Side-chain edits to a nanobody modelled against glucose-1-phosphate thymidylyltransferase

Target, glucose-1-phosphate thymidylyltransferase from the Nitrospinae/Tectomicrobia group (possibly a single domain of it): MSVTAATAYFLRLAEFPHRELFDGLAHVWEAVRDLEAFTQCLVEEPGLPEGTESDLRGLRVEDGLIASEGLFLAKRRFRVARAGVRIEVGVRIEPGVVVKGPSVLCAGAELRHGAYLRGSCLIGPDAIVGHATEVKNSLFLNHADAGHFAYVGDSLLGAGANLGAGAKLANLQLRTEEEKRGKGKPRSIRIRVEGQSLDTGLRKFGAVVGDDAEVGCNAVTSPGTLLGPGCWVTPNANVPKGIYPPAHLIRSEASRVEVTPRPR

Starting nanobody (VHH): QVQLQESGGGLVQAGGSLRLSCAVSGILVSEETMYWYRQAPGKQRELVAIILIGGRTLYADSAKGRFTISRDNTKNTVYLQMDNLKPEDTAVYYCNANIQEDKYWGQGTQVTVSS

Modelled complex:
């Protein structure tokens, strides 16, 4: 099994109703590349009815988004074409939530007060986007949970994965002078795999958080971090880019400062 | 700089066919997800078809079974083959590339389907 294959991270992928996102992928992060297009097509799926006034009670609909103004419970599946949002049965949304399209909220997904979904969000069955958590171009598999003021950008959360309060999956590399000046193609994120440098082709890529991994409160992962299933990341850890094996404890030492010339 | 240029539109009778072309420069069509959208008068721009980097294709309900997106990597060109055209397919058709928050649009090509 390749350490970059989706099945190396997502042991229960067969239970995810939209698992075809991963069909034919050589590397798990390619799902991040494809997620917007895939999510858009799920919203456009044939046979998915438009939400009626009764279906939308508690939601304000605008071009490109929905905003919750009260408690919302989905009693049937529907799309909100104006917003680009698909909602399945059992979805619960608390007040103060904004969801931009394209986004799909799978059966039983829960969006808690102040959650902000910035588009291209595919939120799996019974997954939780918690209070003030921000999500962008990211996948939550079944029961994945980012319960409190997390940042989840360009990332894939495995089934039952949990982000502790304030965890941040950083998705953008520090820019060079040329990138800040707008010259040339911005650098993609590269990941070392078994002694070889692989080009992900992504300029923005957060993390792959394997099934049942636990990411501690205020932990920060660097762009291009892949956590094997069942990993524990301790609170406040700084997790460098790279691939981490399953069922390992990941912690960082107390702060010390190192000063070197930056790459030009 | 990224440029997209559509061509191949025109007037066609209902039941007819057209092939739209999108010539692309500044990026490789083999390395980016490419889209076709359309916009009828008084309506919102809507998705028609997508071709993913790996070659997998996805279609909106209105296009499924009648339209085919494809690409020619040596000509750096994306195509939309439209068969069994209906008057409701009348619209300006746009080619689009979306590269991680950078969106590039062509100028559009008019397709008119007479009954």

The site combined a helical surface, including target Arg33, Asp34, Glu36, Ala37, Gln40 and Cys41, with a basic patch formed by strand residue Lys136 and loop residues Arg203 and Lys204. Residues are numbered sequentially along each chain, without an antibody numbering scheme. All structures and statements about binding here come from computation, not from experiment.

In the starting design, the binder's CDR2 lay on the helical surface, with Ile50 against target Ala37, Leu52 against Asp34, Ile53 against Arg33 and Leu58 against Cys41. CDR3, from Asn98 to Lys103, made mostly polar contacts with target Glu36 and the basic patch. Each candidate was made from the best design so far, the incumbent, and compared with it.

The first candidate carried N98R in CDR3, and the modelled interface deteriorated. Binder Asn98 had formed a hydrogen bond with target Glu36. Arginine can pair with a glutamate in principle, but this candidate could not be placed on the target with confidence. Its much longer side chain may not have fitted where the compact amide did. The edit was dropped.

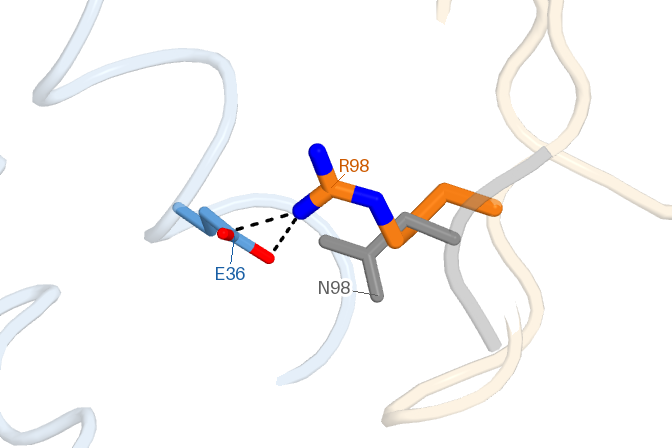
N98R beside target Glu36, with the old side chain in gray, the new one in orange and target residues in blue. In every panel, a dashed line is a polar contact in that particular model; the text follows the consensus of the predictions, so the two can differ.

The CDR3 pair I99F/K103L was predicted to impair binding severely. Binder Ile99 had made a backbone hydrogen bond to target Arg203, and Lys103 a salt bridge with target Glu36. No reliable pose emerged after the change. Leucine cannot form a salt bridge, and the bulk of phenylalanine could have displaced the loop, but the two effects could not be separated. Neither edit was kept.

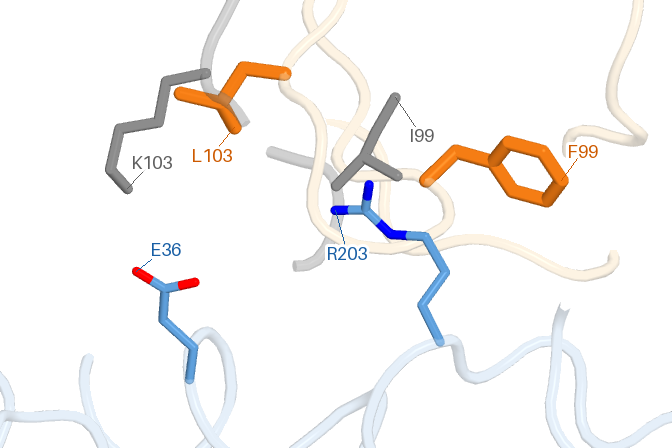
I99F/K103L with target Glu36 and Arg203.

With K103R, the modelled interface was essentially unchanged in quality. Arginine preserved the salt bridge with target Glu36, and binder Tyr35 in CDR1 gained a hydrogen bond to the same glutamate. Either positively charged side chain apparently served at this position. The added bond brought no clear advantage, so Lys103 stayed.

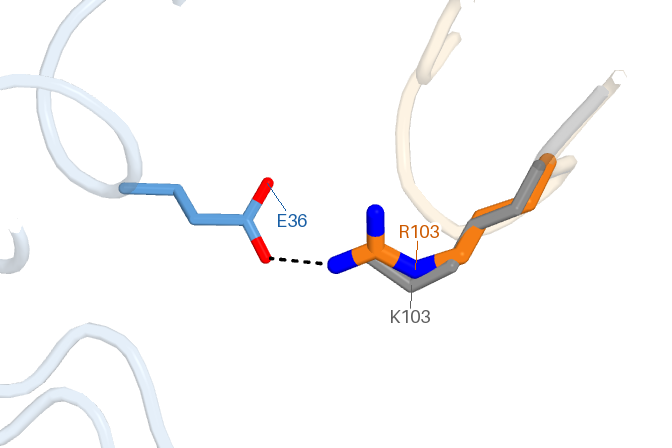
K103R with target Glu36.

The CDR2 edit I53V was superior by the score, and this candidate became the incumbent. Valine packed against target Arg33 as isoleucine had, while framework residue Leu47 of the binder lost its contact with target Gln40. These contacts did not account for the gain. One possibility is that valine, branched like isoleucine but a carbon shorter, sat more easily against the arginine side chain.

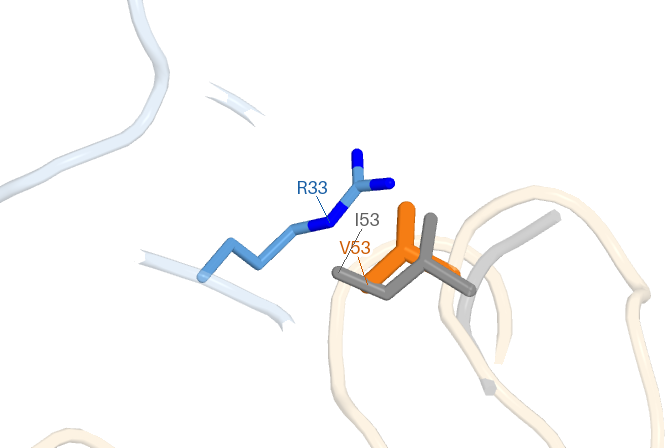
I53V with target Arg33.

N98Y was predicted to impair binding. The tyrosine rested against target Glu36 without reproducing the hydrogen bond of Asn98. Binder Tyr35 gained a hydrogen bond to that glutamate, but binder Asp102 lost its salt bridge with target Arg203. Together with the arginine result, this suggested that position 98 suited a small polar residue and that larger ones disturbed CDR3. Asn98 was retained.

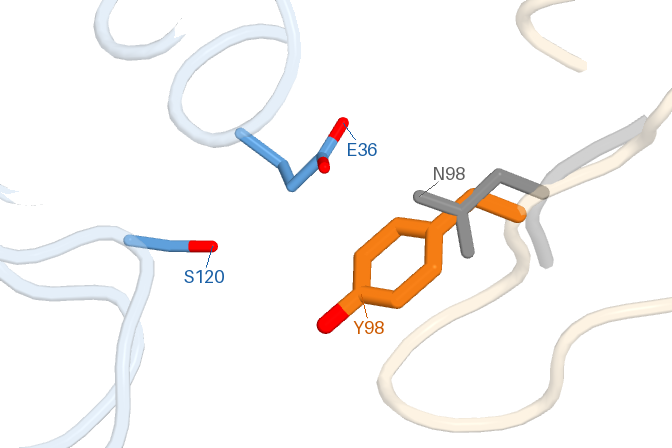
N98Y with target Glu36 and Ser120.

I99L came out about level with the incumbent by the score. The backbone hydrogen bond from position 99 to target Arg203 gave way to a marginal contact, and binder Gln100 no longer packed against that arginine. Meanwhile, binder Leu47 regained its contact with target Gln40. The position appeared to tolerate either aliphatic isomer, and the incumbent was left as it was.

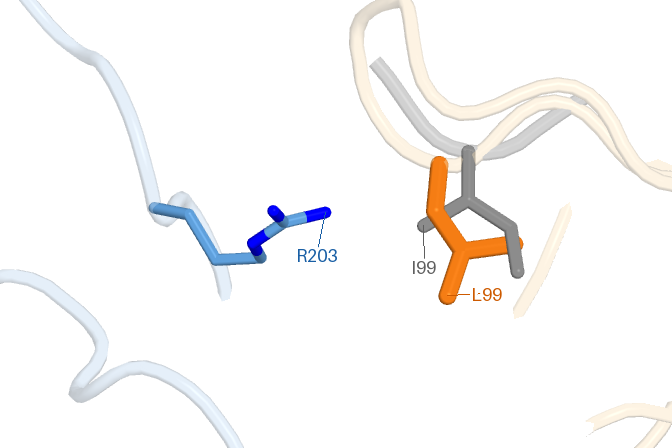
I99L with target Arg203.

When L52E/G54D was introduced into CDR2, the modelled interface deteriorated sharply. Binder Leu52 had packed against target Asp34, and Gly54 had only grazed target Arg33. The edited nanobody had no dependable placement. A glutamate at 52 would bring negative charge next to Asp34, and an aspartate at 54 would remove the backbone freedom of glycine. Either could have been responsible, and both were discarded.

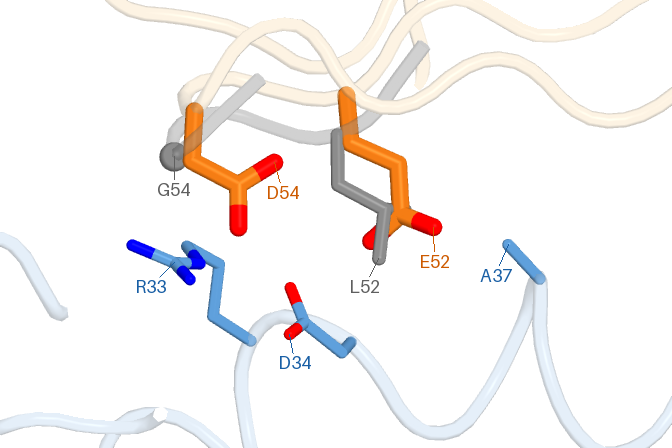
L52E/G54D with target Arg33, Asp34 and Ala37.

The candidate bearing L58I/E101M was far inferior by the score. In the incumbent, Leu58 of CDR2 lay against target Cys41, and Glu101 of CDR3 was salt-bridged to target Lys136 and Lys204. The prediction for the edited complex was too uncertain to assign contacts. Methionine removed the charge facing the lysines, a plausible cause, although the altered branching at 58 might also have spoiled the packing. The pair was not carried forward.

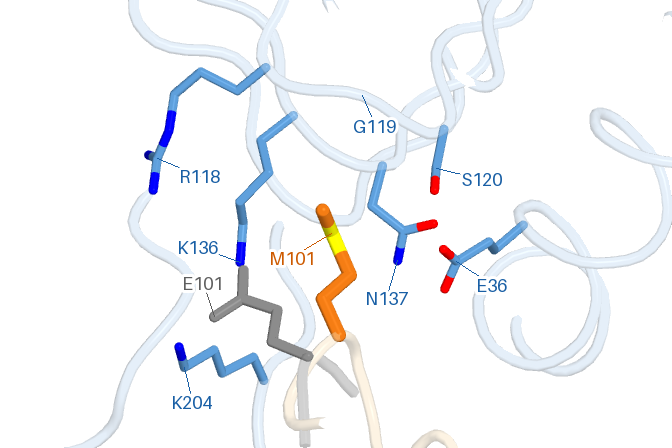
E101M with nearby target residues, including Glu36, Lys136, Asn137 and Lys204.

E32Y, in CDR1, was predicted to improve binding substantially and gave a new incumbent. Binder Glu32 had made no consistent contact with the target. The tyrosine reached loop residues Lys185 and Arg203 of the target, though only lightly, and binder Gln100 stopped packing against Arg203. Such modest contacts did not explain so large a gain. An aromatic ring can sit favorably near positively charged side chains, and it may also have helped to support the binder's loops.

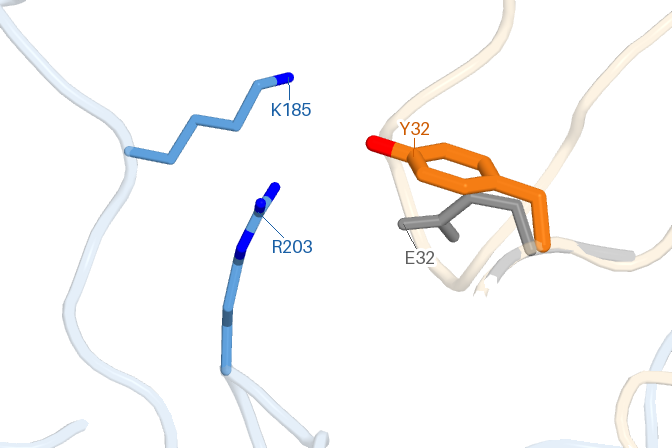
E32Y with target Lys185 and Arg203.

With the CDR3 combination I99L/E101D, the modelled interface improved, and both edits entered the incumbent. Ile99, which by then packed against target Arg33, became a leucine that only brushed Arg33, Gly201 and Arg203. Glu101 had packed against target Lys204 and paired with both it and Lys136, whereas the shorter aspartate kept only the salt bridge with Lys204. The thinner set of contacts offered no obvious reason for the gain. The earlier neutral result for I99L hinted at a role for Asp101, but that test preceded Tyr32 and E101D was never tried alone, so the credit stayed with the pair.

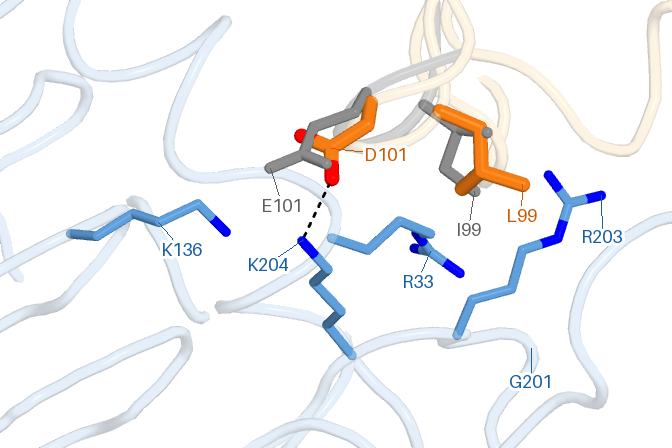
I99L/E101D with target Arg33, Lys136, Gly201, Arg203 and Lys204.

Y32L was inferior by the score. Leucine made no lasting contact with the target, so the light contacts of Tyr32 with Lys185 and Arg203 disappeared. Binder Glu31 gained a salt bridge with target Lys185, and Leu99 packed against Arg203. However, binder Leu47 lost target Gln40, and Gln100 lost a hydrogen bond that it made to target Asp154 in the incumbent. An uncharged, hydrophobic side chain was apparently not enough to match tyrosine, and the edit was dropped.

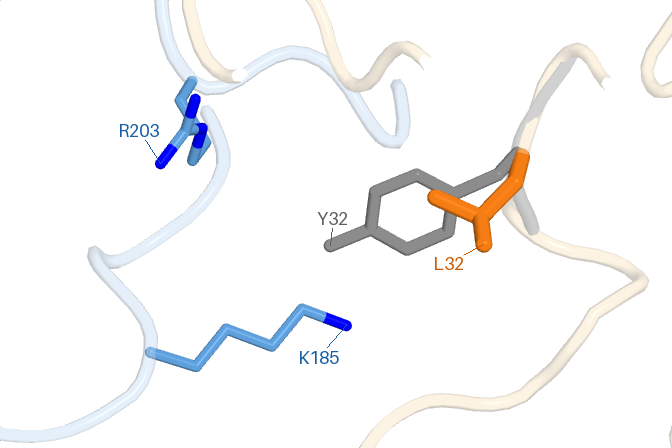
Y32L with target Lys185 and Arg203.

Y32R was predicted to impair binding. The arginine placed a positive charge close to target Arg203, and binder Gln100 ceased to pack against target Leu202. Repulsion probably contributed, but could not explain why glutamate and leucine had also fallen short of tyrosine. The ring's shape or its hydroxyl group was a more consistent explanation across these variants. Tyr32 remained.

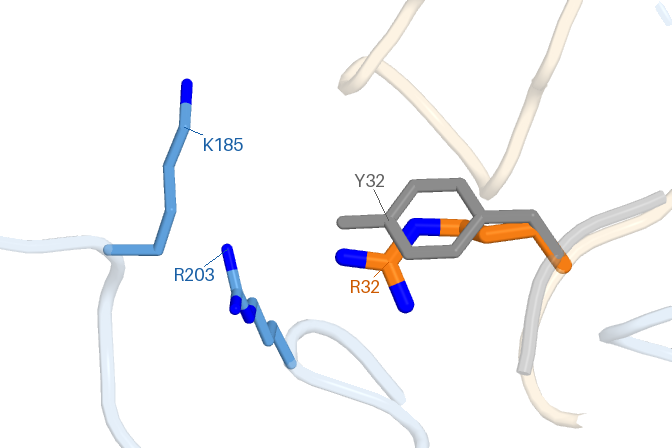
Y32R with target Lys185 and Arg203.

The CDR2 edit I50V was predicted to leave binding about the same. Isoleucine had packed against target Ala37, whereas the smaller valine only skimmed Ala37 and Cys41. This small hydrophobic patch seemed to tolerate the loss of a carbon, but shortening brought no benefit here as it had at position 53. Ile50 was kept.

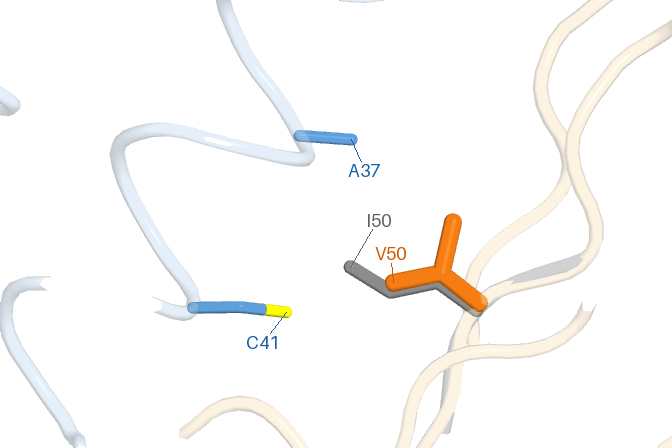
I50V with target Ala37 and Cys41.

With R56Y/L58S in CDR2, the modelled interface deteriorated markedly. Binder Arg56 had hydrogen-bonded to the backbone of target Glu20, and tyrosine found no stable contact in its place. Serine at 58 still touched target Cys41, though it offered far less nonpolar surface than leucine. Binder Leu99 gained packing against target Arg33, but Tyr35 and Ile50 both lost Ala37, and Asn98 lost its hydrogen bond to Glu36. This spread of losses suggested that the binder had shifted on the helical surface. Neither edit could be singled out, and neither was kept.

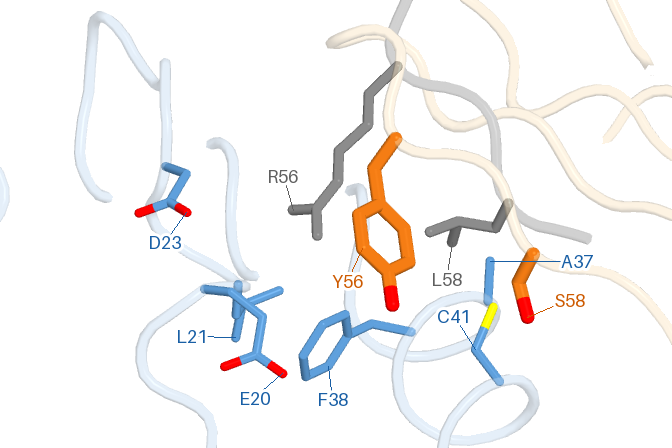
R56Y/L58S with target residues including Glu20, Ala37, Phe38 and Cys41.

The best design overall carried E32Y/I53V/I99L/E101D. It was far superior to the starting nanobody by the score, and its interface was predicted with confidence.

Final nanobody: QVQLQESGGGLVQAGGSLRLSCAVSGILVSEYTMYWYRQAPGKQRELVAIILVGGRTLYADSAKGRFTISRDNTKNTVYLQMDNLKPEDTAVYYCNANLQDDKYWGQGTQVTVSS

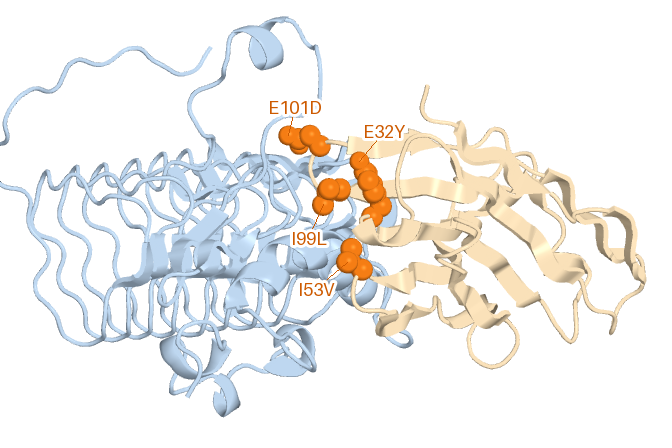
The final complex, with the target in pale blue, the binder in pale orange and the side chains that differ from the start as orange spheres.

On the helical surface, the predictions favored mostly nonpolar packing: binder Tyr35 and isoleucine or valine at 50 against target Ala37, Leu52 against Asp34, the compact Val53 against Arg33, and Leu58 against Cys41. Binder Arg56 held the backbone of target Glu20. The framework also contributed in the final model, with Tyr37 hydrogen-bonded to target Gln40, Leu47 against Gln40 and Glu44, and Asp61 against Pro46.

In CDR3, the predictions favored matched polar and charged partners. Target Glu36 was best met by the small amide of Asn98 together with lysine or arginine at 103. Binder Gln100 packed against target Leu202 and Lys204 and hydrogen-bonded to Asp154 and the backbone of Arg203 and Lys204. The basic loops were met by acidic residues, Asp101 at Lys204 and Asp102 at Lys185 and Arg203, while binder Tyr104 hydrogen-bonded to Lys185. Tyrosine was the preferred residue at CDR1 position 32, and leucine at 99 was favored in combination with Asp101.

The predictions argued against large side chains at binder position 98, and against glutamate, leucine or arginine in place of Tyr32. On the less specific evidence of paired edits, they also argued against adding acidic residues at 52 and 54, removing the charge at 101 or 103, placing phenylalanine at 99, or replacing Arg56 and Leu58.